The target is a perlucin-like protein from scallops (Pectinidae): MARNSEIIVPLKRVLSSATGCRNGWVRFENSCYFFSKDAETWAEASIMCTDLHSHLAILESTAENTFLKAEAHRFNAVGYWIDGTDLEVENVWRWTSNGDKLAFTDWGGNDPNAGTSANCLVLWRDFSYQWADEGCRRIYNFLCEMSLRQWRGRPSDRMMENSFVTKRSGNES

The starting binder is a 114-residue nanobody: QVQLVESGGGLVQAGGSLRLSCAASGSDFSEDAVGWYRQAPGKQRELVAAISYNDSKYYADSVKGRFTLSRDNAKNTVYLQMNSLKPEDTAVYYCNVYEGEEYWGQGTQVTVSS

Folding the sequences together gives this model.
């Protein structure tokens, strides 16, 4: 047990930072995820994730999808934009951040309608956070993802602890 | 401001049918996503069925095959047809619309006697 400082953050208060992710982000395997508090169009949501040095989430496995749906139920927004669109080719769904076609899917309703205008992919509460296709200008919360490797490219342990402790040790009120 | 009114609830014997309506006023309701939820005494509100913006439909496993959604945009109304009702379907049923904010109706009681 390390007792190097009089100012020790209680263990329960830093559960999210103990994951190796940024404060306010949740970890699954080698990725960190942010469930936004604000709602935006798909395009604005994508820009906001980029500003956070991340991208809209890409869901490629049952395990990842199951975890994120459970977290979405806990946060309880009406919907969370994710990275999938059919913007380049109608009815051909791709993750925009890497260009890959969707292989894994979790459509909540019927399959997406053929012949519709360009749509974007949302984890939708009314589908129990299974996937829905929605017009990209609708307003939903959003889900950002960044890799833990990208985050760990910084001295995360030293940066997080030193920065936090230094500010607290200088605190006189 | 959207105002939602549920109707069509009541008392029915097991095996019977009811049709719930969710009607909106005060705003354009057509093409909105509409969810149906229910809450039984002592339980959390649970999702029953939903119709998306583009008419894709979701049903909870407990109601699949027995409940059917439909929409009449001319009347600004979404219907939930409930067939083969069971006592376990007894609850207050609510409709929900999201249009910048969430809007909930007042609820309509469905009671299924054994």
């Amino acid at each position: 047990m390390a007792r190097n400082s009089e100012i020790i953050v209680p263990l329960k208060r830093v559960l999210s930072s103990a994951t190796g992710c940024r404060n306010g982000w949740v970890r699954f395997e080698n990725s960190c995820y942010f469930f936004s508090k604000d709602a935006e169009t798909w395009a604005e949501a994508s820009i906001m994730c980029t500003d956070l040095h991340s991208h809209l989430a890409i869901l490629e496995s049952t395990a990842e999808n199951t975890f994120l749906k459970a977290e979405a139920h806990r946060f309880n927004a009406v919907g969370y934009w994710i990275d999938g669109t059919d913007l380049e080719v109608e009815n051909v769904w791709r993750w925009t951040s890497n260009g890959d076609k969707l292989a894994f899917t979790d459509w909540g309703g019927n399959d997406p309608n053929a012949g519709t205008s360009a749509n974007c992919l949302v984890l939708w509460r009314d589908f129990s956070y299974q996937w829905a296709d929605e017009g990209c200008r609708r307003i939903y919360n959003f889900l950002c993802e960044m890799s833990l490797r990208q985050w760990r490219g910084r001295p995360s342990d030293r940066m997080m602890e030193n920065s936090f402790v230094t500010k607290r040790s200088g605190n006189e009120s | 401001q959207v105002q939602l009114v549920e109707s069509g609830g009541g008392l029915v014997q097991a095996g019977g049918s009811l049709r719930l309506s969710c009607a909106a006023s005060g705003s354009d309701f057509s093409e909105d996503a509409v969810g149906w939820y229910r809450q039984a005494p002592g339980k959390q509100r649970e999702l029953v069925a939903a119709i998306s913006y583009n008419d894709s439909k979701y049903y909870a496993d407990s109601v699949k095959g027995r409940f059917t959604l439909s929409r009449d945009n001319a009347k600004n109304t979404v219907y939930l047809q409930m067939n083969s009702l069971k006592p376990e379907d007894t609850a207050v049923y609510y409709c929900n619309v999201y249009e910048g904010e969430e809007y909930w109706g007042q609820g309509t009681q469905v009671t299924v006697s054994s």

The site mixes aromatic and charged side chains. The binder's CDR2 lies against target W124 and F127 and reaches N113, D133, E134 and R138. Its framework meets target D126, while CDR3 touches V78, R125 and Y140. Numbering runs sequentially along each chain, with no antibody scheme.

All structures and binding effects here come from computation, not measurement. Each variant carries one or more replacements in the binder and is compared with the reference, the best design so far.

Benchmarked against the starting design, the S52R variant ranks higher for predicted binding. In CDR2, the serine rests against target W124 and F127. Arginine keeps those contacts, adds salt bridges to D111, D133 and E134, and hydrogen bonds to the D133 backbone. A long, positive side chain seems well suited to this acidic cluster, even though binder N54 loses its bond to D133. This variant becomes the reference.

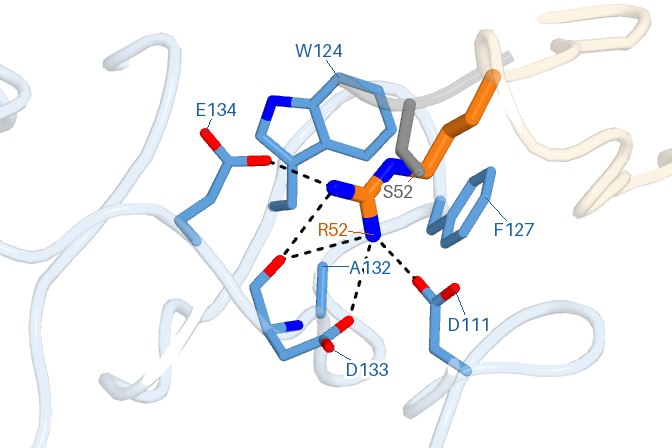
S52R among target D111, W124, F127, D133 and E134, with the old side chain gray, the new one orange and target residues blue. In every panel, a dashed line is a polar contact in that particular model; the discussion ignores those that don't recur across predictions.

With Y53F/N54S/E102Y in place, predicted binding is far weaker than for the reference, and no reliable pose emerges. Binder Y53 only grazes the target, but N54 hydrogen bonds to target D111 and N113, and E102 in CDR3 forms a salt bridge with R125. Tyrosine cannot supply that charge, a plausible cost, though the replacements are not tested separately.

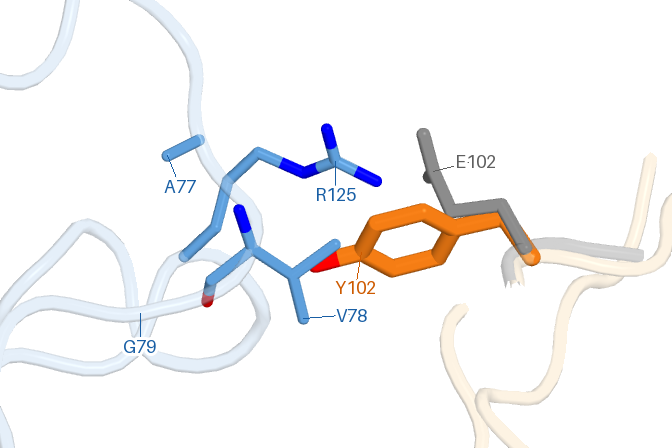
E102Y overlaid on the earlier pose, near target V78 and R125.

The thing to know about Y53W/Y58N is that it greatly strengthens the modelled interaction. Where Y53 just brushes target A114, the larger tryptophan covers A114 and A118 and hydrogen bonds to E134. At binder position 58, asparagine gives up tyrosine's contact with target S128, stays against F127 and gains a hydrogen bond to the D126 backbone. Either CDR2 replacement could drive the gain, and both join the reference.

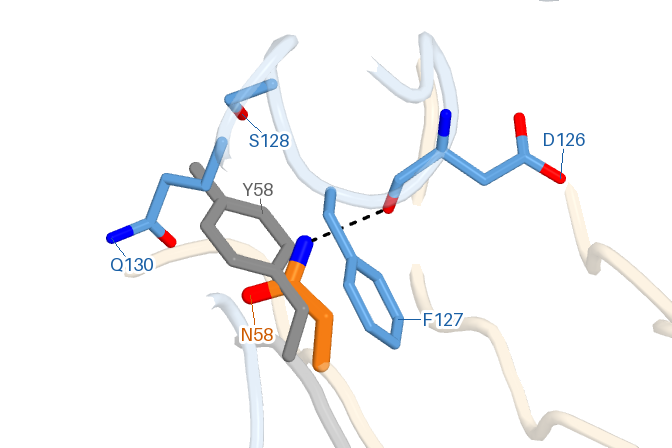
Y58N beside target D126, F127 and S128.

E31K/S56R/E102T, spread across the binder's CDRs, strongly disfavors predicted binding and leaves no dependable pose. In the reference, little S56 hydrogen bonds to target N110 and D111 right beside F127, where arginine may not fit. Threonine cannot keep the salt bridge to target R125, and lysine at binder position 31 would put a positive charge near target R138.

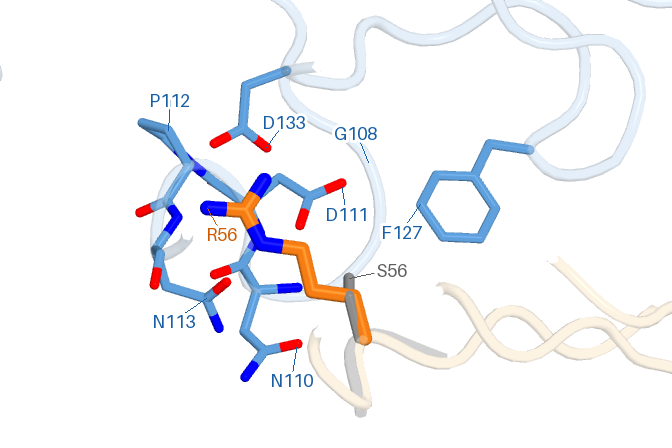
S56R overlaid on the earlier pose, near target N110, D111 and F127.

Consider G35L, which is predicted to worsen binding sharply on its own. Glycine, at the end of CDR1, makes only glancing contact with target D126, yet with leucine the binder finds no convincing placement. There may be no room for a bulky side chain, either against the target or within the nanobody.

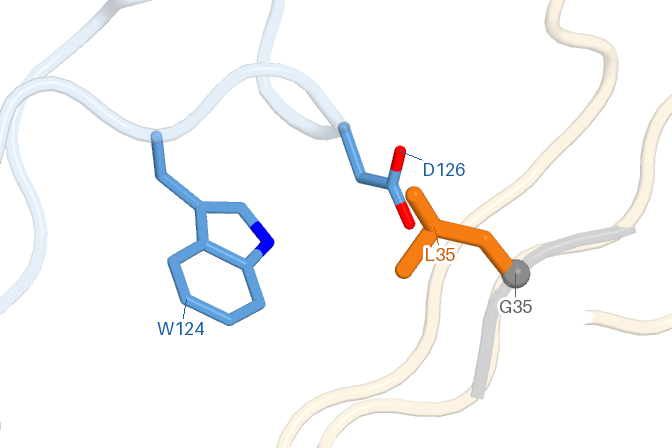
G35L overlaid on the earlier pose, near target W124 and D126.

Modelling suggests that S56G/E102I severely hinders recognition of the target, and the pose is uncertain. Glycine lacks the hydroxyl that S56 offers to target N110 and D111. Isoleucine might still lean on target V78, but cannot pair with R125. Either loss of polar contact could be responsible.

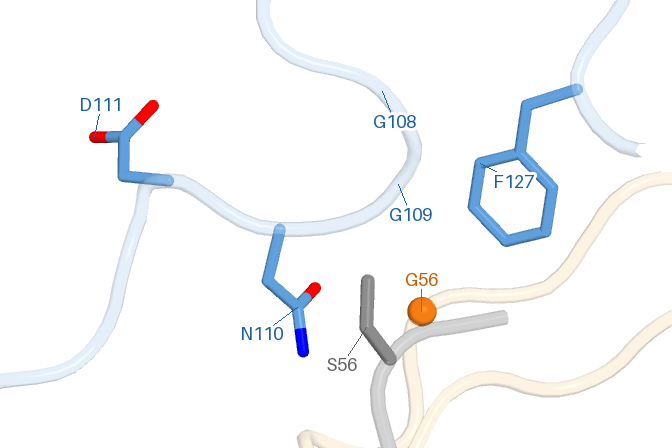
S56G beside target N110, D111 and F127.

Against the reference, the D55L/Y98E variant ranks far lower for predicted binding and yields no trustworthy pose. Binder D55 hardly meets the target, whereas Y98 in CDR3 nestles against target V78, I139 and Y140 and hydrogen bonds to the I139 backbone. Putting glutamate on that hydrophobic patch is the likelier problem.

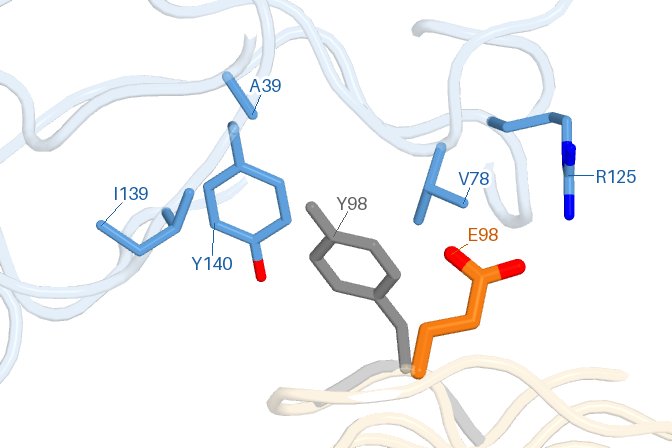
Y98E overlaid on the earlier pose, near target V78, I139 and Y140.

With R52E/N58L in place, binding is expected to be much weaker, and no clear pose forms. Glutamate would face target D111, D133 and E134 with a like charge, presumably turning attraction into repulsion. Leucine also lacks the amide that lets N58 bond to the target's D126 backbone.

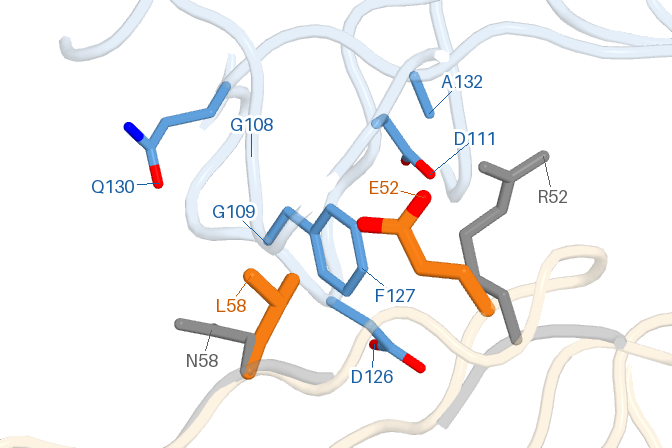
R52E and N58L overlaid on the earlier pose, near target D111, D126 and F127.

The thing to know about E101T is that it leaves the predicted interaction about the same. Neither glutamate nor threonine makes lasting contact with the target from this CDR3 position, which probably explains the indifference. The reference keeps E101.

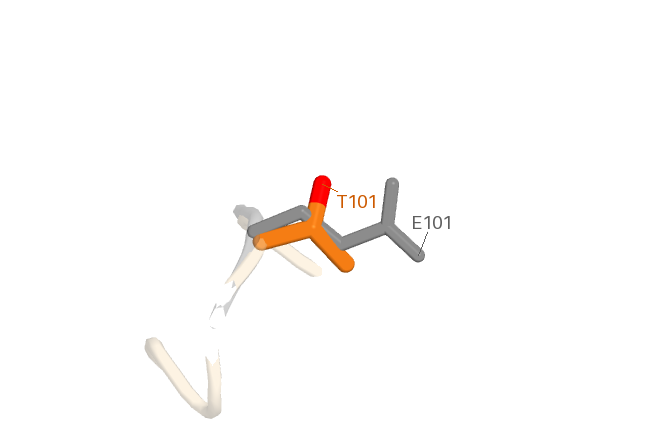
E101T, with no target residue close enough to draw.

W53N/Y98F/E102Q, in CDR2 and CDR3, heavily disfavors modelled binding, with no credible pose. Asparagine has little of the surface that tryptophan lays over target A114 and A118. The other replacements look gentle, but phenylalanine lacks the hydroxyl available to bond with the target's I139 backbone, and glutamine lacks the charge to pair with R125. Their separate costs are unknown.

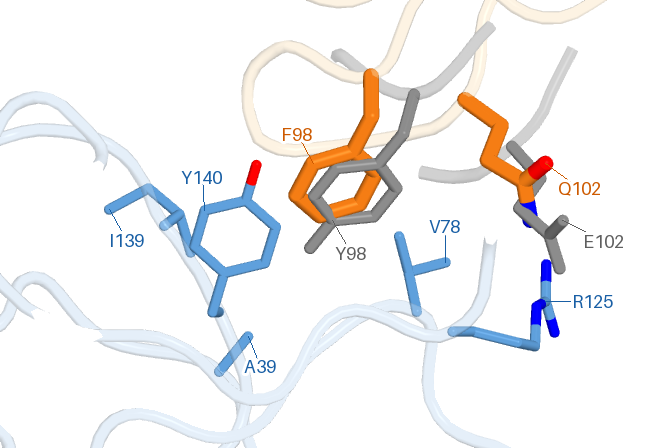
Y98F and E102Q near target V78, R125, I139 and Y140.

Consider D32P/A33S/N54S, which improves predicted binding. In CDR1, proline gives up the salt bridge to target R138, while S33 sits against W124 as alanine did. S54 hydrogen bonds to target N113 but no longer to D111. Nearby, binder S56 gains packing against target N110, and R52 loses its salt bridge to D133. These contacts do not readily explain the gain, although proline might stiffen the loop helpfully. The whole set enters the reference, so N54S was probably not the main trouble in Y53F/N54S/E102Y.

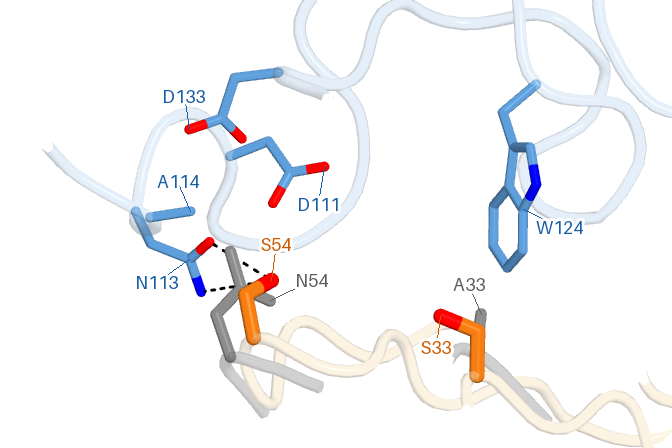
N54S and A33S near target D111, N113 and W124.

Modelling suggests that R52G/S56M/Y98G badly hinders recognition, leaving the placement unresolved. The glycines strip away both the arginine that pairs with target D111 and E134 and the ring that rests on V78, I139 and Y140. Methionine also trades the hydroxyl of S56 for nonpolar bulk. Any of these could be costly.

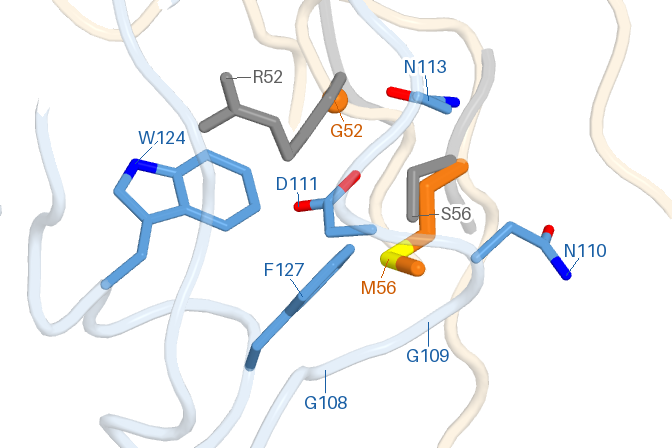
S56M and R52G overlaid on the earlier pose, near target N110, D111, W124 and F127.

Compared with the reference, the W53D/S54Y variant ranks far lower for predicted binding, and the binder shifts. Aspartate leaves target A114 and A118 and sits close to E134, a like charge. Tyrosine touches target S117 and A118 but drops serine's bonds to N113. New contacts with G135 and R138 apparently do not compensate.

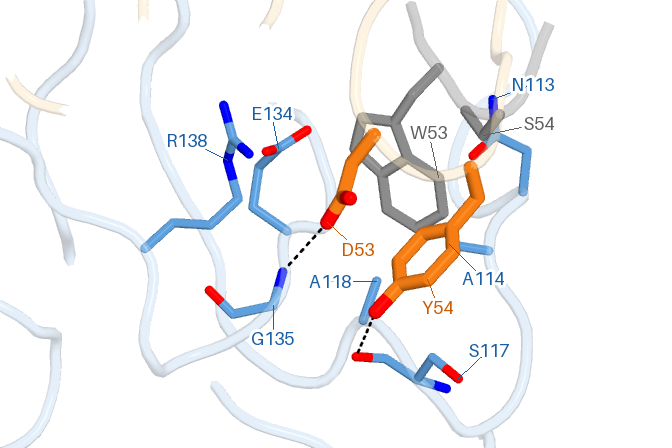
W53D and S54Y near target N113, A114, A118, E134 and R138.

With P32Y/E101T in place, computed binding is about the same as for the reference. Tyrosine only skims target R138, and position 101 stays out of contact. Binder R52 regains its salt bridge to target D133 without a clear benefit. Proline therefore seems dispensable at position 32, which weakens the loop-stiffening idea. The reference is unchanged.

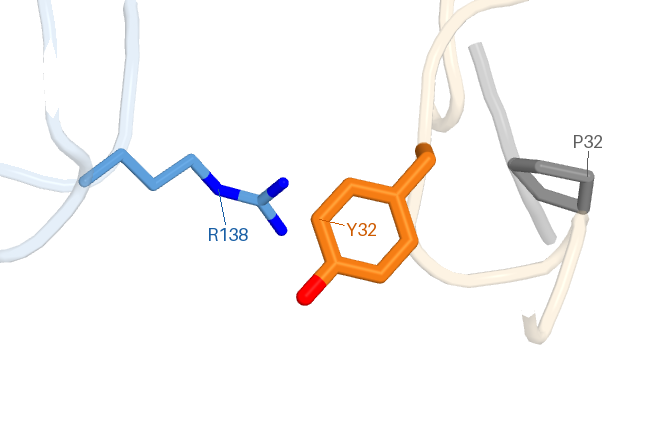
P32Y near target R138.

The thing to know about P32Y/D55G/E99D is that it has little effect on the predicted interaction. Binder D55 and E99 make only faint contacts, with target N110 and N113 and with R138 respectively, and none of the new residues holds on to the target. These positions appear peripheral, so the reference stands.

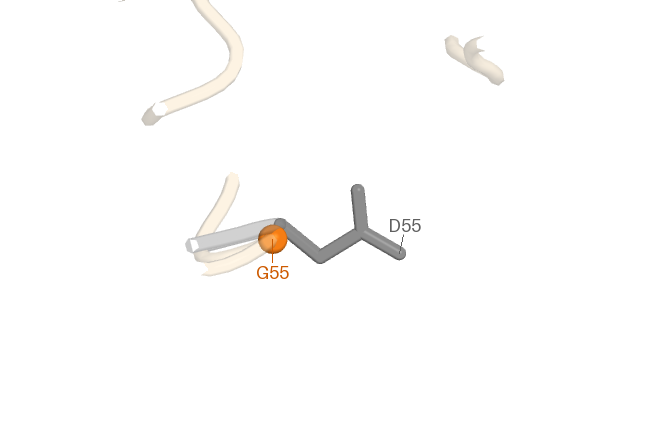
D55G, with no target residue close enough to draw.

W53Y/S56T/K57W, all within CDR2, strongly disfavors predicted binding and moves the pose. Tyrosine lies against target R138 in place of tryptophan's contacts with A114, A118 and E134. Threonine bonds to N113, abandoning N110 and D111, and W57 finds no stable partner. Binder S54 also loses target N113, and R52 leaves F127. Even similar side chains may unsettle this loop, though W57 could share the blame.

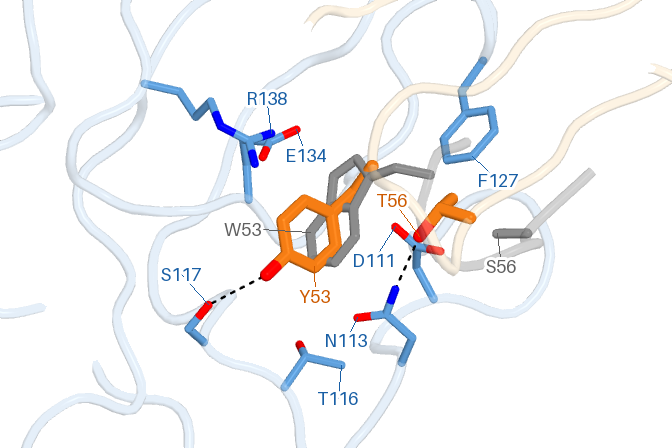
S56T and W53Y near target D111, N113, F127, E134 and R138.

Consider N58K/E102I, which is predicted to worsen binding greatly and gives no settled pose. Lysine is longer than the asparagine that bonds to the target's D126 backbone and may not reproduce its geometry. Isoleucine again removes the salt bridge to target R125.

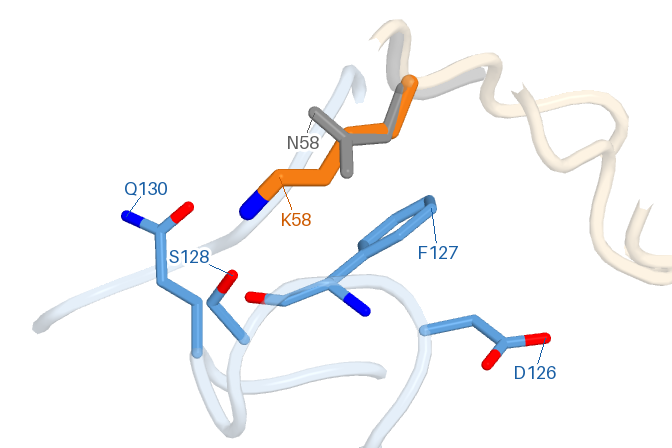
N58K overlaid on the earlier pose, near target D126 and F127.

The best design overall carries D32P/A33S/S52R/Y53W/N54S/Y58N. Its predicted binding is far better than the starting design's, and its interface is modelled with confidence.

Its sequence is: QVQLVESGGGLVQAGGSLRLSCAASGSDFSEPSVGWYRQAPGKQRELVAAIRWSDSKNYADSVKGRFTLSRDNAKNTVYLQMNSLKPEDTAVYYCNVYEGEEYWGQGTQVTVSS

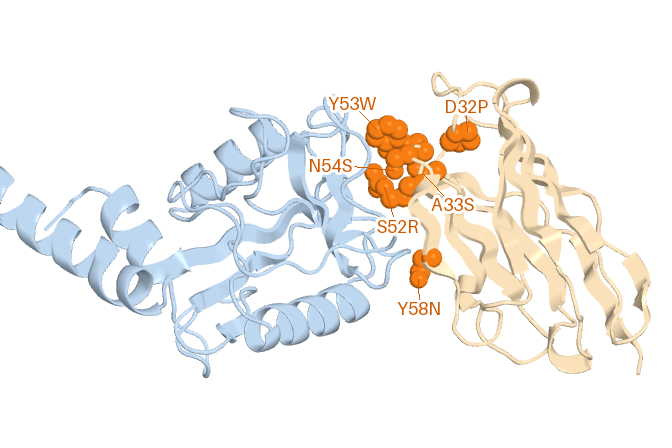
The final complex, with the target pale blue, the binder pale orange and the side chains that differ from the start as orange spheres.

For this target, the predictions favor an interface built around CDR2. The clearest case is arginine at binder position 52, a benefit seen in isolation, which spans target W124 and F127 to reach the acidic patch around D111 and E134. Around it, they favor tryptophan at 53 over target A114 and A118, and small polar side chains for the target's loops: serine at 54 for N113, serine at 56 for N110 and D111, and asparagine at 58 for the D126 backbone.

In CDR3, they favor tyrosine at 98 against target V78, I139 and Y140, and glutamate at 102 opposite R125. Every variant that alters 56, 98 or 102 fares far worse in the modelling, although none changes one of them alone. Binder positions 32, 55, 99 and 101 tolerate some variation. The predictions argue against bulk at 35, and more tentatively against bulk at 54 or 56, acidic side chains at 52, 53 or 98, and loss of the negative charge at 102.